Student: The target is an RNA polymerase sigma-70 factor from Barnesiellaceae, possibly just one domain of it: MTLIFHQKDTDIATIFKTSKTGFIQFAYSYLGNMEEAEDAVMDAFIQYWENKDKLDIQINNIKGYIFTILRNKCIDLLELRKYRLQKNEEMYRQMLGEIEINISSLRSCDPSELFSREINQIVNETIDTLPDRTREIFYKRYLEQKSYKSIAENFGISVKGVEFHISKCLNILRKKLKDYL

The starting minibinder is: GMEELERRFPGFFEPDPDLTPEERAARELFLEAAREYLAGPESEEERARALQRVIRAAIAYIIVVALRRQ

Here is the predicted structure of the unmutated complex.
Amino acid sequence: MTLIFHQKDTDIATIFKTSKTGFIQFAYSYLGNMEEAEDAVMDAFIQYWENKDKLDIQINNIKGYIFTILRNKCIDLLELRKYRLQKNEEMYRQMLGEIEINISSLRSCDPSELFSREINQIVNETIDTLPDRTREIFYKRYLEQKSYKSIAENFGISVKGVEFHISKCLNILRKKLKDYL
Amino acid sequence: GMEELERRFPGFFEPDPDLTPEERAARELFLEAAREYLAGPESEEERARALQRVIRAAIAYIIVVALRRQ
């Protein structure tokens, strides 16, 4: 976690430059108003900037955190539209239905889904750095679905030895994926 | 083919309604890689690279599941 700590300011500028257009297009697809979409995106980046010193975020998780802020701002804007329309329910029934569908869609958007390719990369880069024995034990446990006992017999070690290799791998991965999961 | 992948990745293709959004996204990447492999890449080199992508996506998927259970 501390390895990416002092990159926060550089990372935000890079993230803004590379993500702004996509975030605006995402927000616009729900809000239908470019000014509101642009404002929601800028507000999300400002909110991150104001809170960044309180966060323990890896570089890739900063984009996910900002997306969560943006998603929630879009939901809030649509909820306000819904509230304003409820007083004329019969006249605005079609509009309320569309807003509710969009709120439901936004609530199903999860930063983990958007960053699943980054999680894939982090996991596999980490696995590639493990000692060969640890990596082989991990593959037998998780890809081949072998029991700890079967693995222990295959490698000529104790069941506790297998547990140690697996736990060490998972602890490394848990730290690297802390802010994604 | 499909029987080969099911043998290599036992249980990975079974539906699981209890997956979290993170797990479901990782599973979808695995399924995407598997479909690309099954489409029959033209050369042995392309086939090997497609299989490697399946393996790497499977690893990512199962790790996300394992970390939730810890």

Where do they meet?

Tutor: The site is mostly helical, and residues numbered above 100 are always the target's. The binder's third helix lies along hydrophobic V123, F138, L170 and L173, its second helix meets S112 to R117, and a loop reaches L143 and Q145. All structures and binding effects here come from computation, not measurement. Each mutant is compared with the baseline, the best design so far.

Student: In the binder, A25 touches E113, A58 grazes L143, and I63 sits against V123, F138 and L173. What's the effect of A to R at position 25, A to K at 58 and I to K at 63?

Tutor: Negative, as predicted. No reliable bound arrangement emerges. Burying lysine among hydrophobic residues is a plausible cost, though the replacements aren't separated.

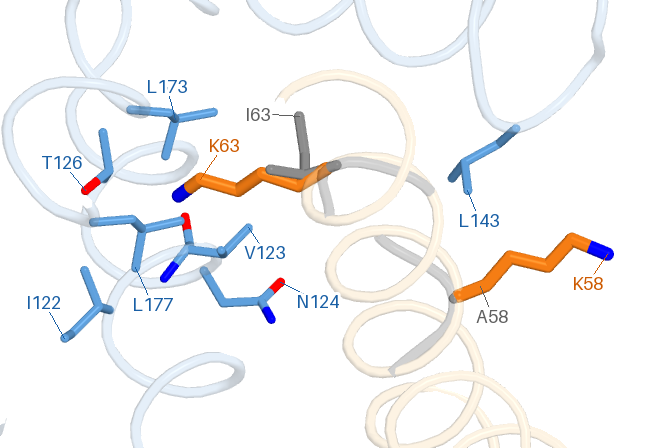
I to K at 63 and A to K at 58 near V123, L143 and L173, with old side chains gray, new ones orange and target residues blue. These views use one predicted model apiece and draw its polar contacts as dashes; the description keeps to bonds found in a majority of the models.

Student: P10 rests on Q145, and L29 on S116 and R117. Is P to Q at position 10 with L to H at 29 favourable or unfavourable?

Tutor: Unfavourable in the model, which cannot place the binder with confidence. Histidine may cover R117's aliphatic stem less well than leucine.

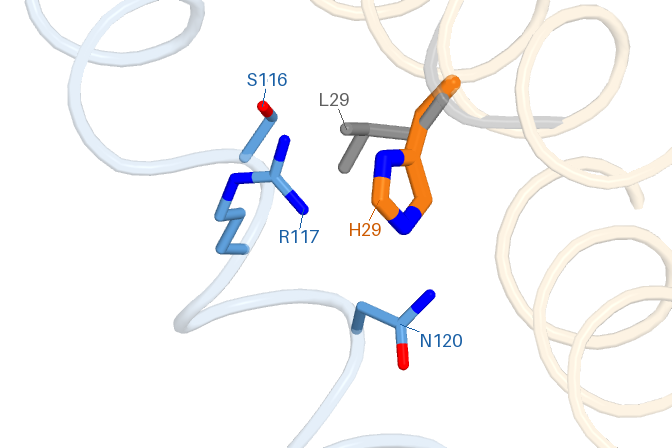
L to H at 29, beside S116, R117 and N120.

Student: F12 contacts L143, A25 meets E113, and I63 faces F138 and its neighbours. Would the binder bind better or worse after F to M at position 12, A to T at 25 and I to W at 63?

Tutor: Worse, the prediction suggests, and the pose is uncertain. Tryptophan is hydrophobic but may be too bulky for the space around 63.

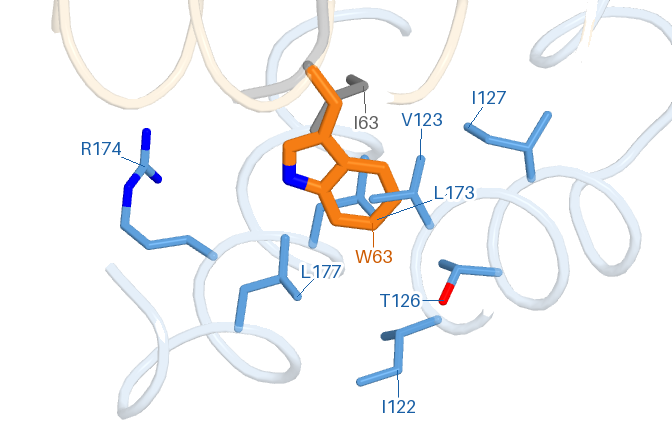
I to W at 63, among V123, I127, L173 and L177.

Student: E22 touches S112 and L181, while L29 lies on S116 and R117. Might a mutant with E to V at position 22 and L to Y at 29 be expected to bind more poorly?

Tutor: No; predicted binding is similar, so the baseline stays. V22 meets Y180 and L181, and Y29 adds N120 to leucine's contacts. R56 gains a backbone hydrogen bond to N120 and A60 reaches V123, but F9 and F12 leave L143, perhaps cancelling the gains.

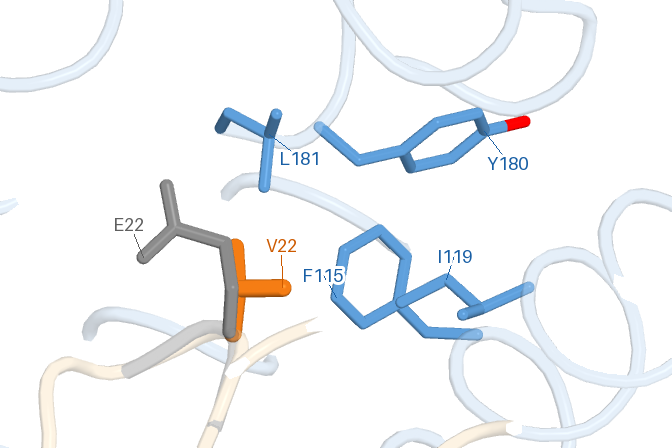
E to V at 22, near F115, I119, Y180 and L181.

Student: A58 skims L143, A60 sits on N120, and A66 on Y142. Do A to F at position 58, A to I at 60 and A to Y at 66 render the binder less effective?

Tutor: Yes, less effective by computation, with no dependable pose. Alanine may let this helix approach more closely than larger side chains allow.

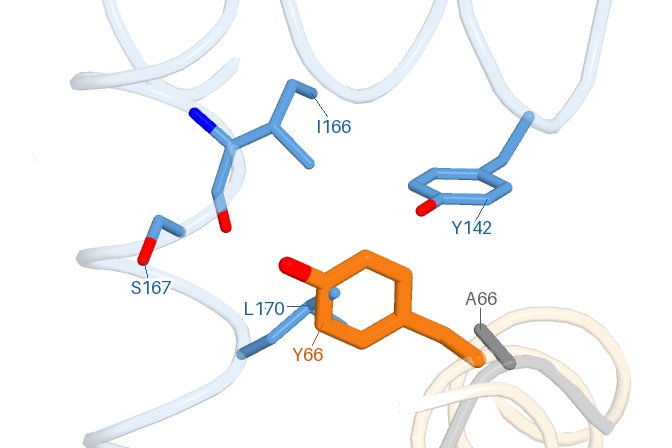
A to Y at 66, near Y142, I166 and L170.

Student: A25 contacts E113. R56 lies against N124, with a backbone hydrogen bond to it, and forms a salt bridge with D128. What's the effect of A to L at position 25 and R to L at 56?

Tutor: Negative in the prediction, and the new contacts are unclear. Leucine cannot pair with D128's charge, but crowding at 25 could also be responsible.

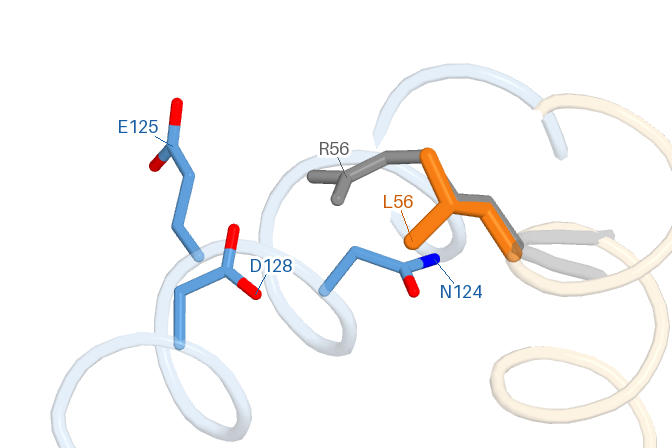
R to L at 56, beside N124, E125 and D128.

Student: Is A to H at position 25, I to L at 55 and A to S at 57 a favourable combination? A25 meets E113, whereas I55 only brushes L143, and A57 brushes N120.

Tutor: It is predicted to be unfavourable, without a settled pose. The replacements at 55 and 57 are mild, so histidine's bulk is my tentative suspect.

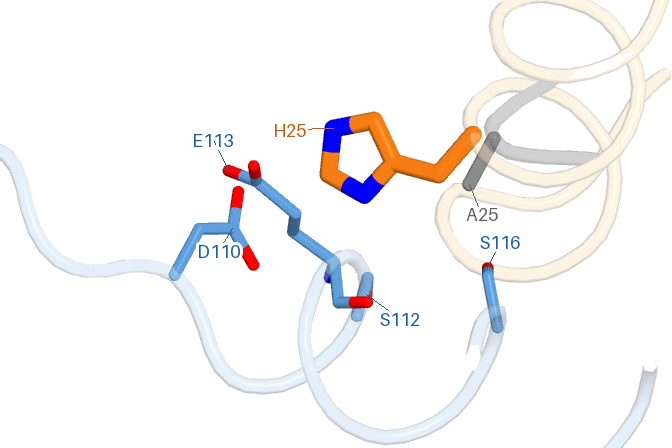
A to H at 25, near S112, E113 and S116.

Student: F12 leans on L143, P21 hardly reaches D110, and L29 covers S116 and R117. Would binding be better or worse after F to L at position 12, P to I at 21 and L to H at 29?

Tutor: Worse, apparently, and the modelled placement is unreliable. Both mutants carrying H29 fall behind, which implicates it without isolating it.

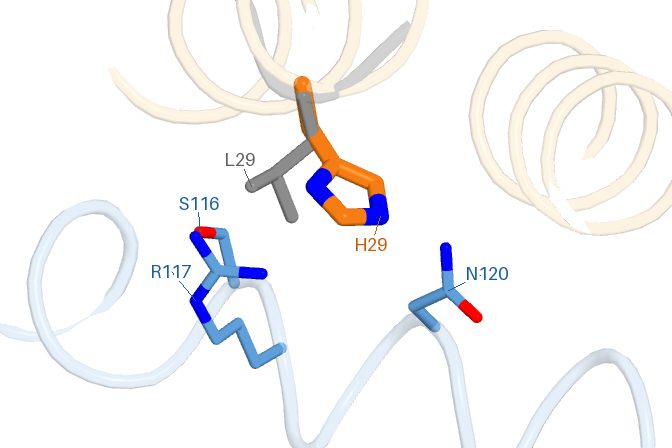
L to H at 29, with S116, R117 and N120.

Student: F12 touches L143, and A66 touches Y142. Might F to A at position 12 with A to V at 66 weaken binding?

Tutor: Yes, poorer binding is expected, with no clear docking. Removing the ring probably uncovers L143, and branched valine may crowd Y142.

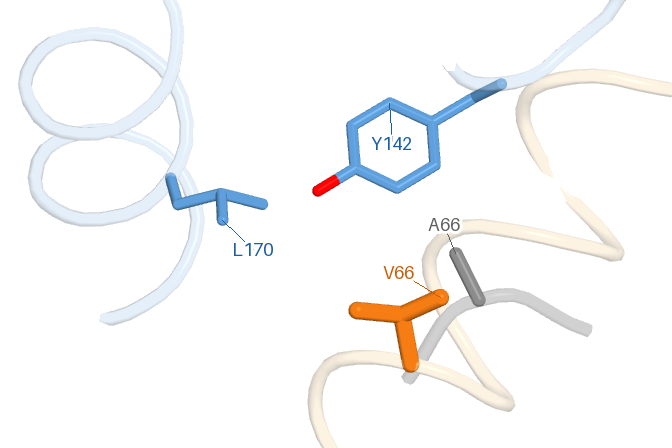
A to V at 66, beside Y142 and L170.

Student: P21 and A58 lightly touch D110 and L143 respectively, and R56 engages N124 and D128. Do P to N at position 21, R to I at 56 and A to F at 58 make the binder less effective?

Tutor: Yes, according to the model, which offers no trustworthy contacts. Isoleucine may suit those polar partners poorly, or phenylalanine may need too much room.

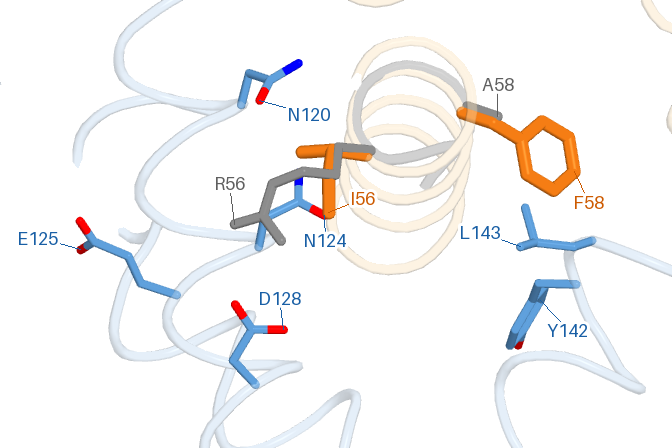
R to I at 56 and A to F at 58, near N124, D128 and L143.

Student: E22 meets S112 and L181, R56 meets N124 and D128, and A60 meets N120. What's the effect of E to S at position 22, R to S at 56 and A to Q at 60?

Tutor: Negative, as computed, with the pose in doubt. The serines probably give up contact surface, while glutamine may overfill alanine's place.

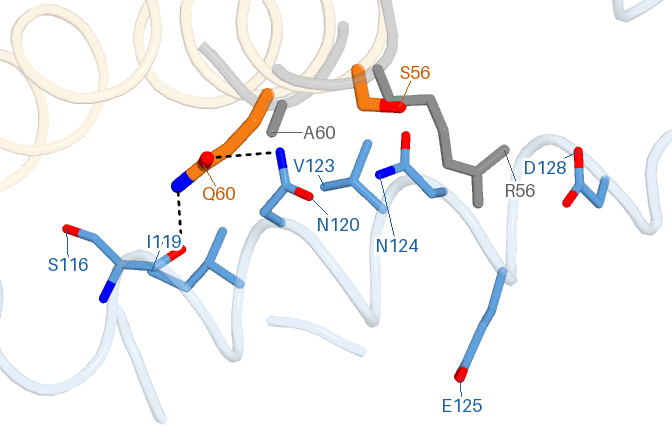
A to Q at 60 and R to S at 56, near N120, V123, N124 and D128.

Student: L29 rests against S116 and R117, and I55 just reaches L143. Is L to S at position 29 with I to L at 55 favourable or unfavourable?

Tutor: Unfavourable in the prediction, with no convincing complex. Serine may be too short to replace leucine's packing, though L55 also appears in an earlier losing mutant.

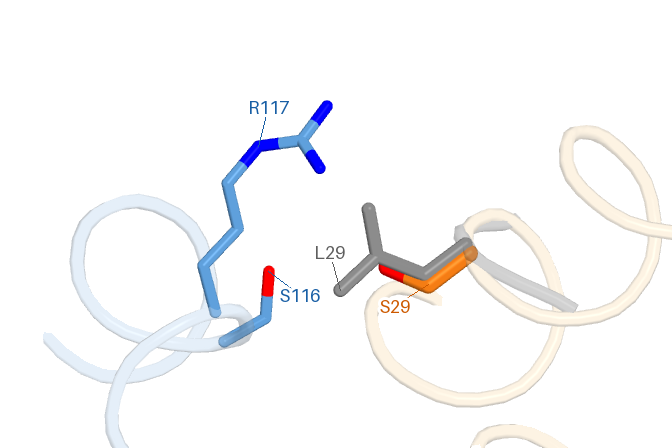
L to S at 29, beside S116 and R117.

Student: R56 holds N124 and D128, while V64 scarcely touches I119 and L181. Would the binder bind better or worse after R to N at position 56 and V to L at 64?

Tutor: Better, by prediction, and this becomes the baseline. N56 keeps the N124 interactions but loses the salt bridge, and L64 settles against I119 and L181. A60 gains V123 and I63 gains I127, though L67 leaves L181. Leucine's longer reach plausibly outweighs the lost charge pair.

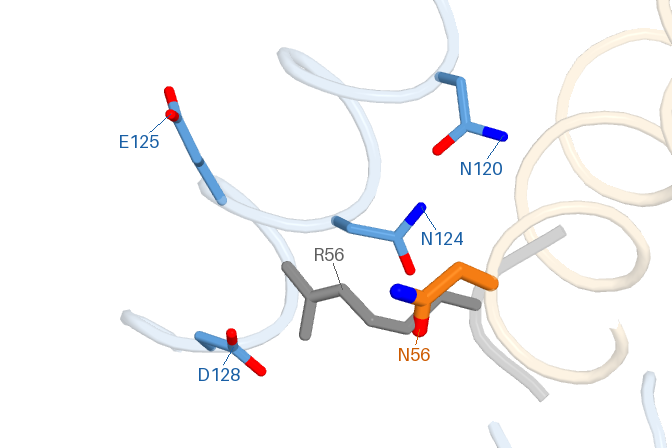
R to N at 56, near N120, N124 and D128.

Student: In this baseline, E22 touches L181 and hydrogen-bonds to the target's N61, I55 has no consistent partner, and A57 grazes N120. Might E to L at position 22, I to Q at 55 and A to R at 57 give poorer binding?

Tutor: No; better binding is expected, and all three carry forward. L22 nestles against S112, F115, S116 and I119, Q55 meets L143, and R57 still only grazes N120. Nearby packing shifts: I59 gains I127 and F138, and L181 passes from L64 to L67. Leucine probably suits the partly hydrophobic patch better than glutamate, but its share isn't isolated.

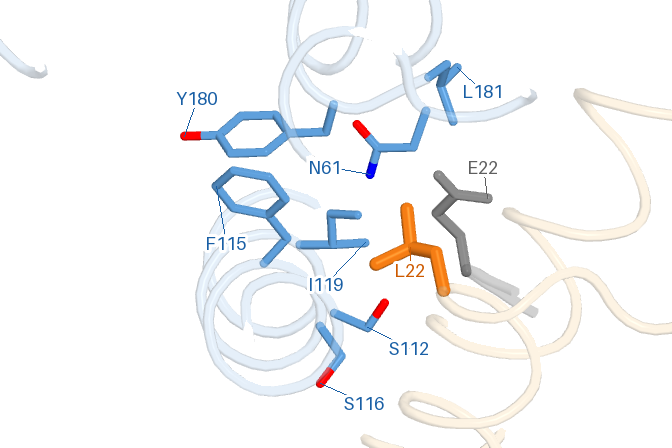
E to L at 22, among S112, F115, S116 and I119.

Student: A58 brushes L143, and L67 lies against L170, R174 and L181. Do A to I at position 58 and L to R at 67 render the binder less effective?

Tutor: Yes, far less effective in the model, which finds no secure placement. Arginine would bring positive charge among leucines and beside R174, a likely mismatch.

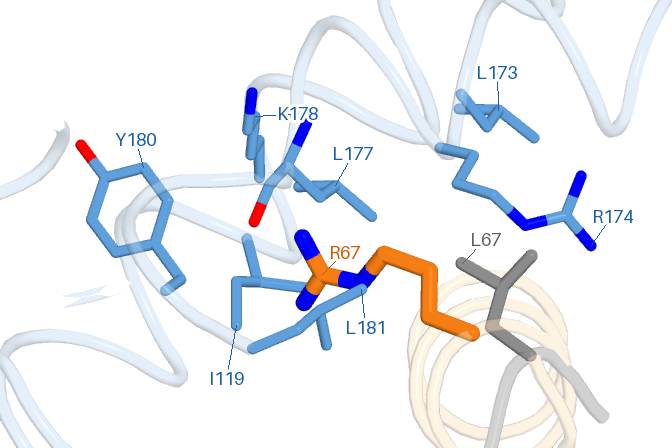
L to R at 67, near L173, R174, L177 and L181.

Student: N56 engages N124, and I63 now touches F138 and Y142. What's the effect of N to R at position 56 and I to V at 63?

Tutor: Positive in the prediction, making this the baseline. R56 keeps N124 and restores the D128 salt bridge, while V63 fits against V123, F138 and L173. The charge pair, an easier fit for the smaller side chain, or both could explain it.

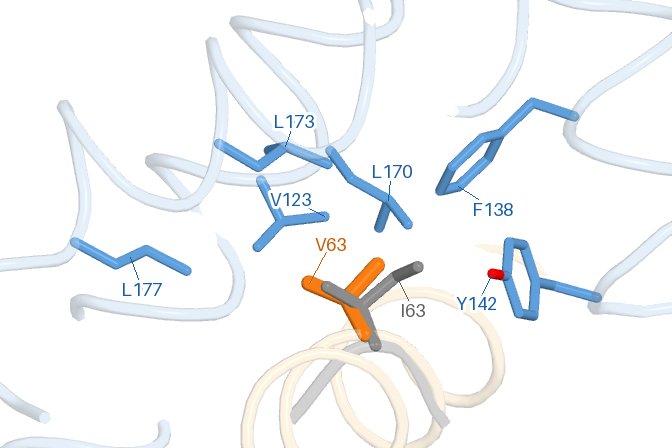
I to V at 63, among V123, F138, Y142 and L173.

Student: L29 covers S116 and R117, and L67 contacts L170, R174 and L181. Is L to G at position 29 with L to M at 67 favourable or unfavourable?

Tutor: Strongly unfavourable, as modelled. G29 makes no lasting contact, while M67 trades L170 for L173 and L177. R57 no longer sits near the like-charged R117, but that doesn't rescue it. Since methionine still packs, glycine's missing side chain and poor helix preference seem likelier causes.

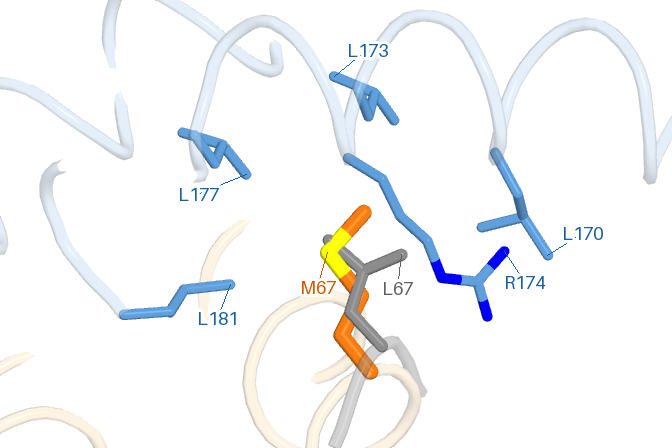
L to M at 67, with L170, L173, R174, L177 and L181.

Student: From those same leucine contacts, would binding be better or worse after L to A at position 29 and L to R at 67?

Tutor: Far worse, the prediction says, leaving no credible pose. Both R67 mutants fall steeply, consistent with a penalty for burying charge, although shortening 29 may contribute.

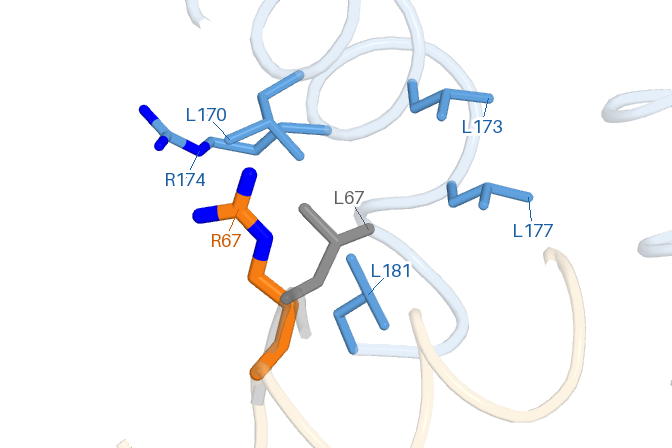
L to R at 67, beside L170, R174 and L181.

Student: Which design comes out best overall?

Tutor: The one carrying L22, Q55, R57, V63 and L64, with R56 restored. It is predicted to bind far better than the start, with a confidently modelled interface: GMEELERRFPGFFEPDPDLTPLERAARELFLEAAREYLAGPESEEERARALQRVQRRAIAYIVLVALRRQ

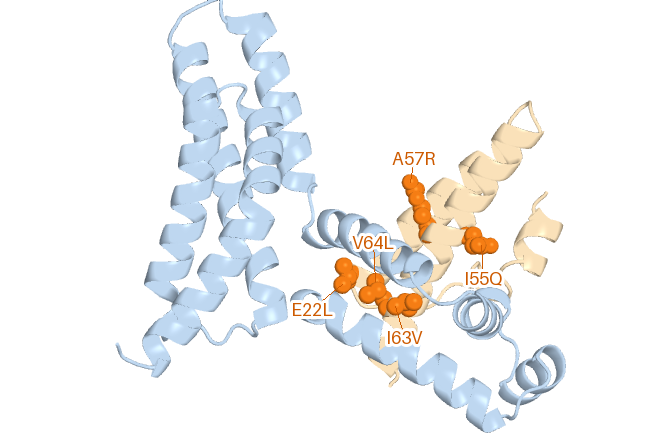
The final complex, with the target pale blue, the binder pale orange and side chains that differ from the start as orange spheres.

Student: What does this target want from a binder?

Tutor: The predictions favour aliphatic side chains along the third helix: I59 against F138 and L143, compact V63 against V123 and L173, L64 on I119, and L67 by L170 and L181. Alanines at 60 and 66 appear to allow close approach. Position 56 suits arginine or asparagine against N124, with arginine also reaching D128. Elsewhere they favour leucine at 22 and 29, though tyrosine seems tolerated at 29, along with alanine at 25 and phenylalanine at 12 against L143.

They argue against positive charge at 63 or 67, tryptophan at 63, enlarging the alanines at 25, 58, 60 or 66, and shrinking 29. Because the replacements always come in groups, each preference remains an inference.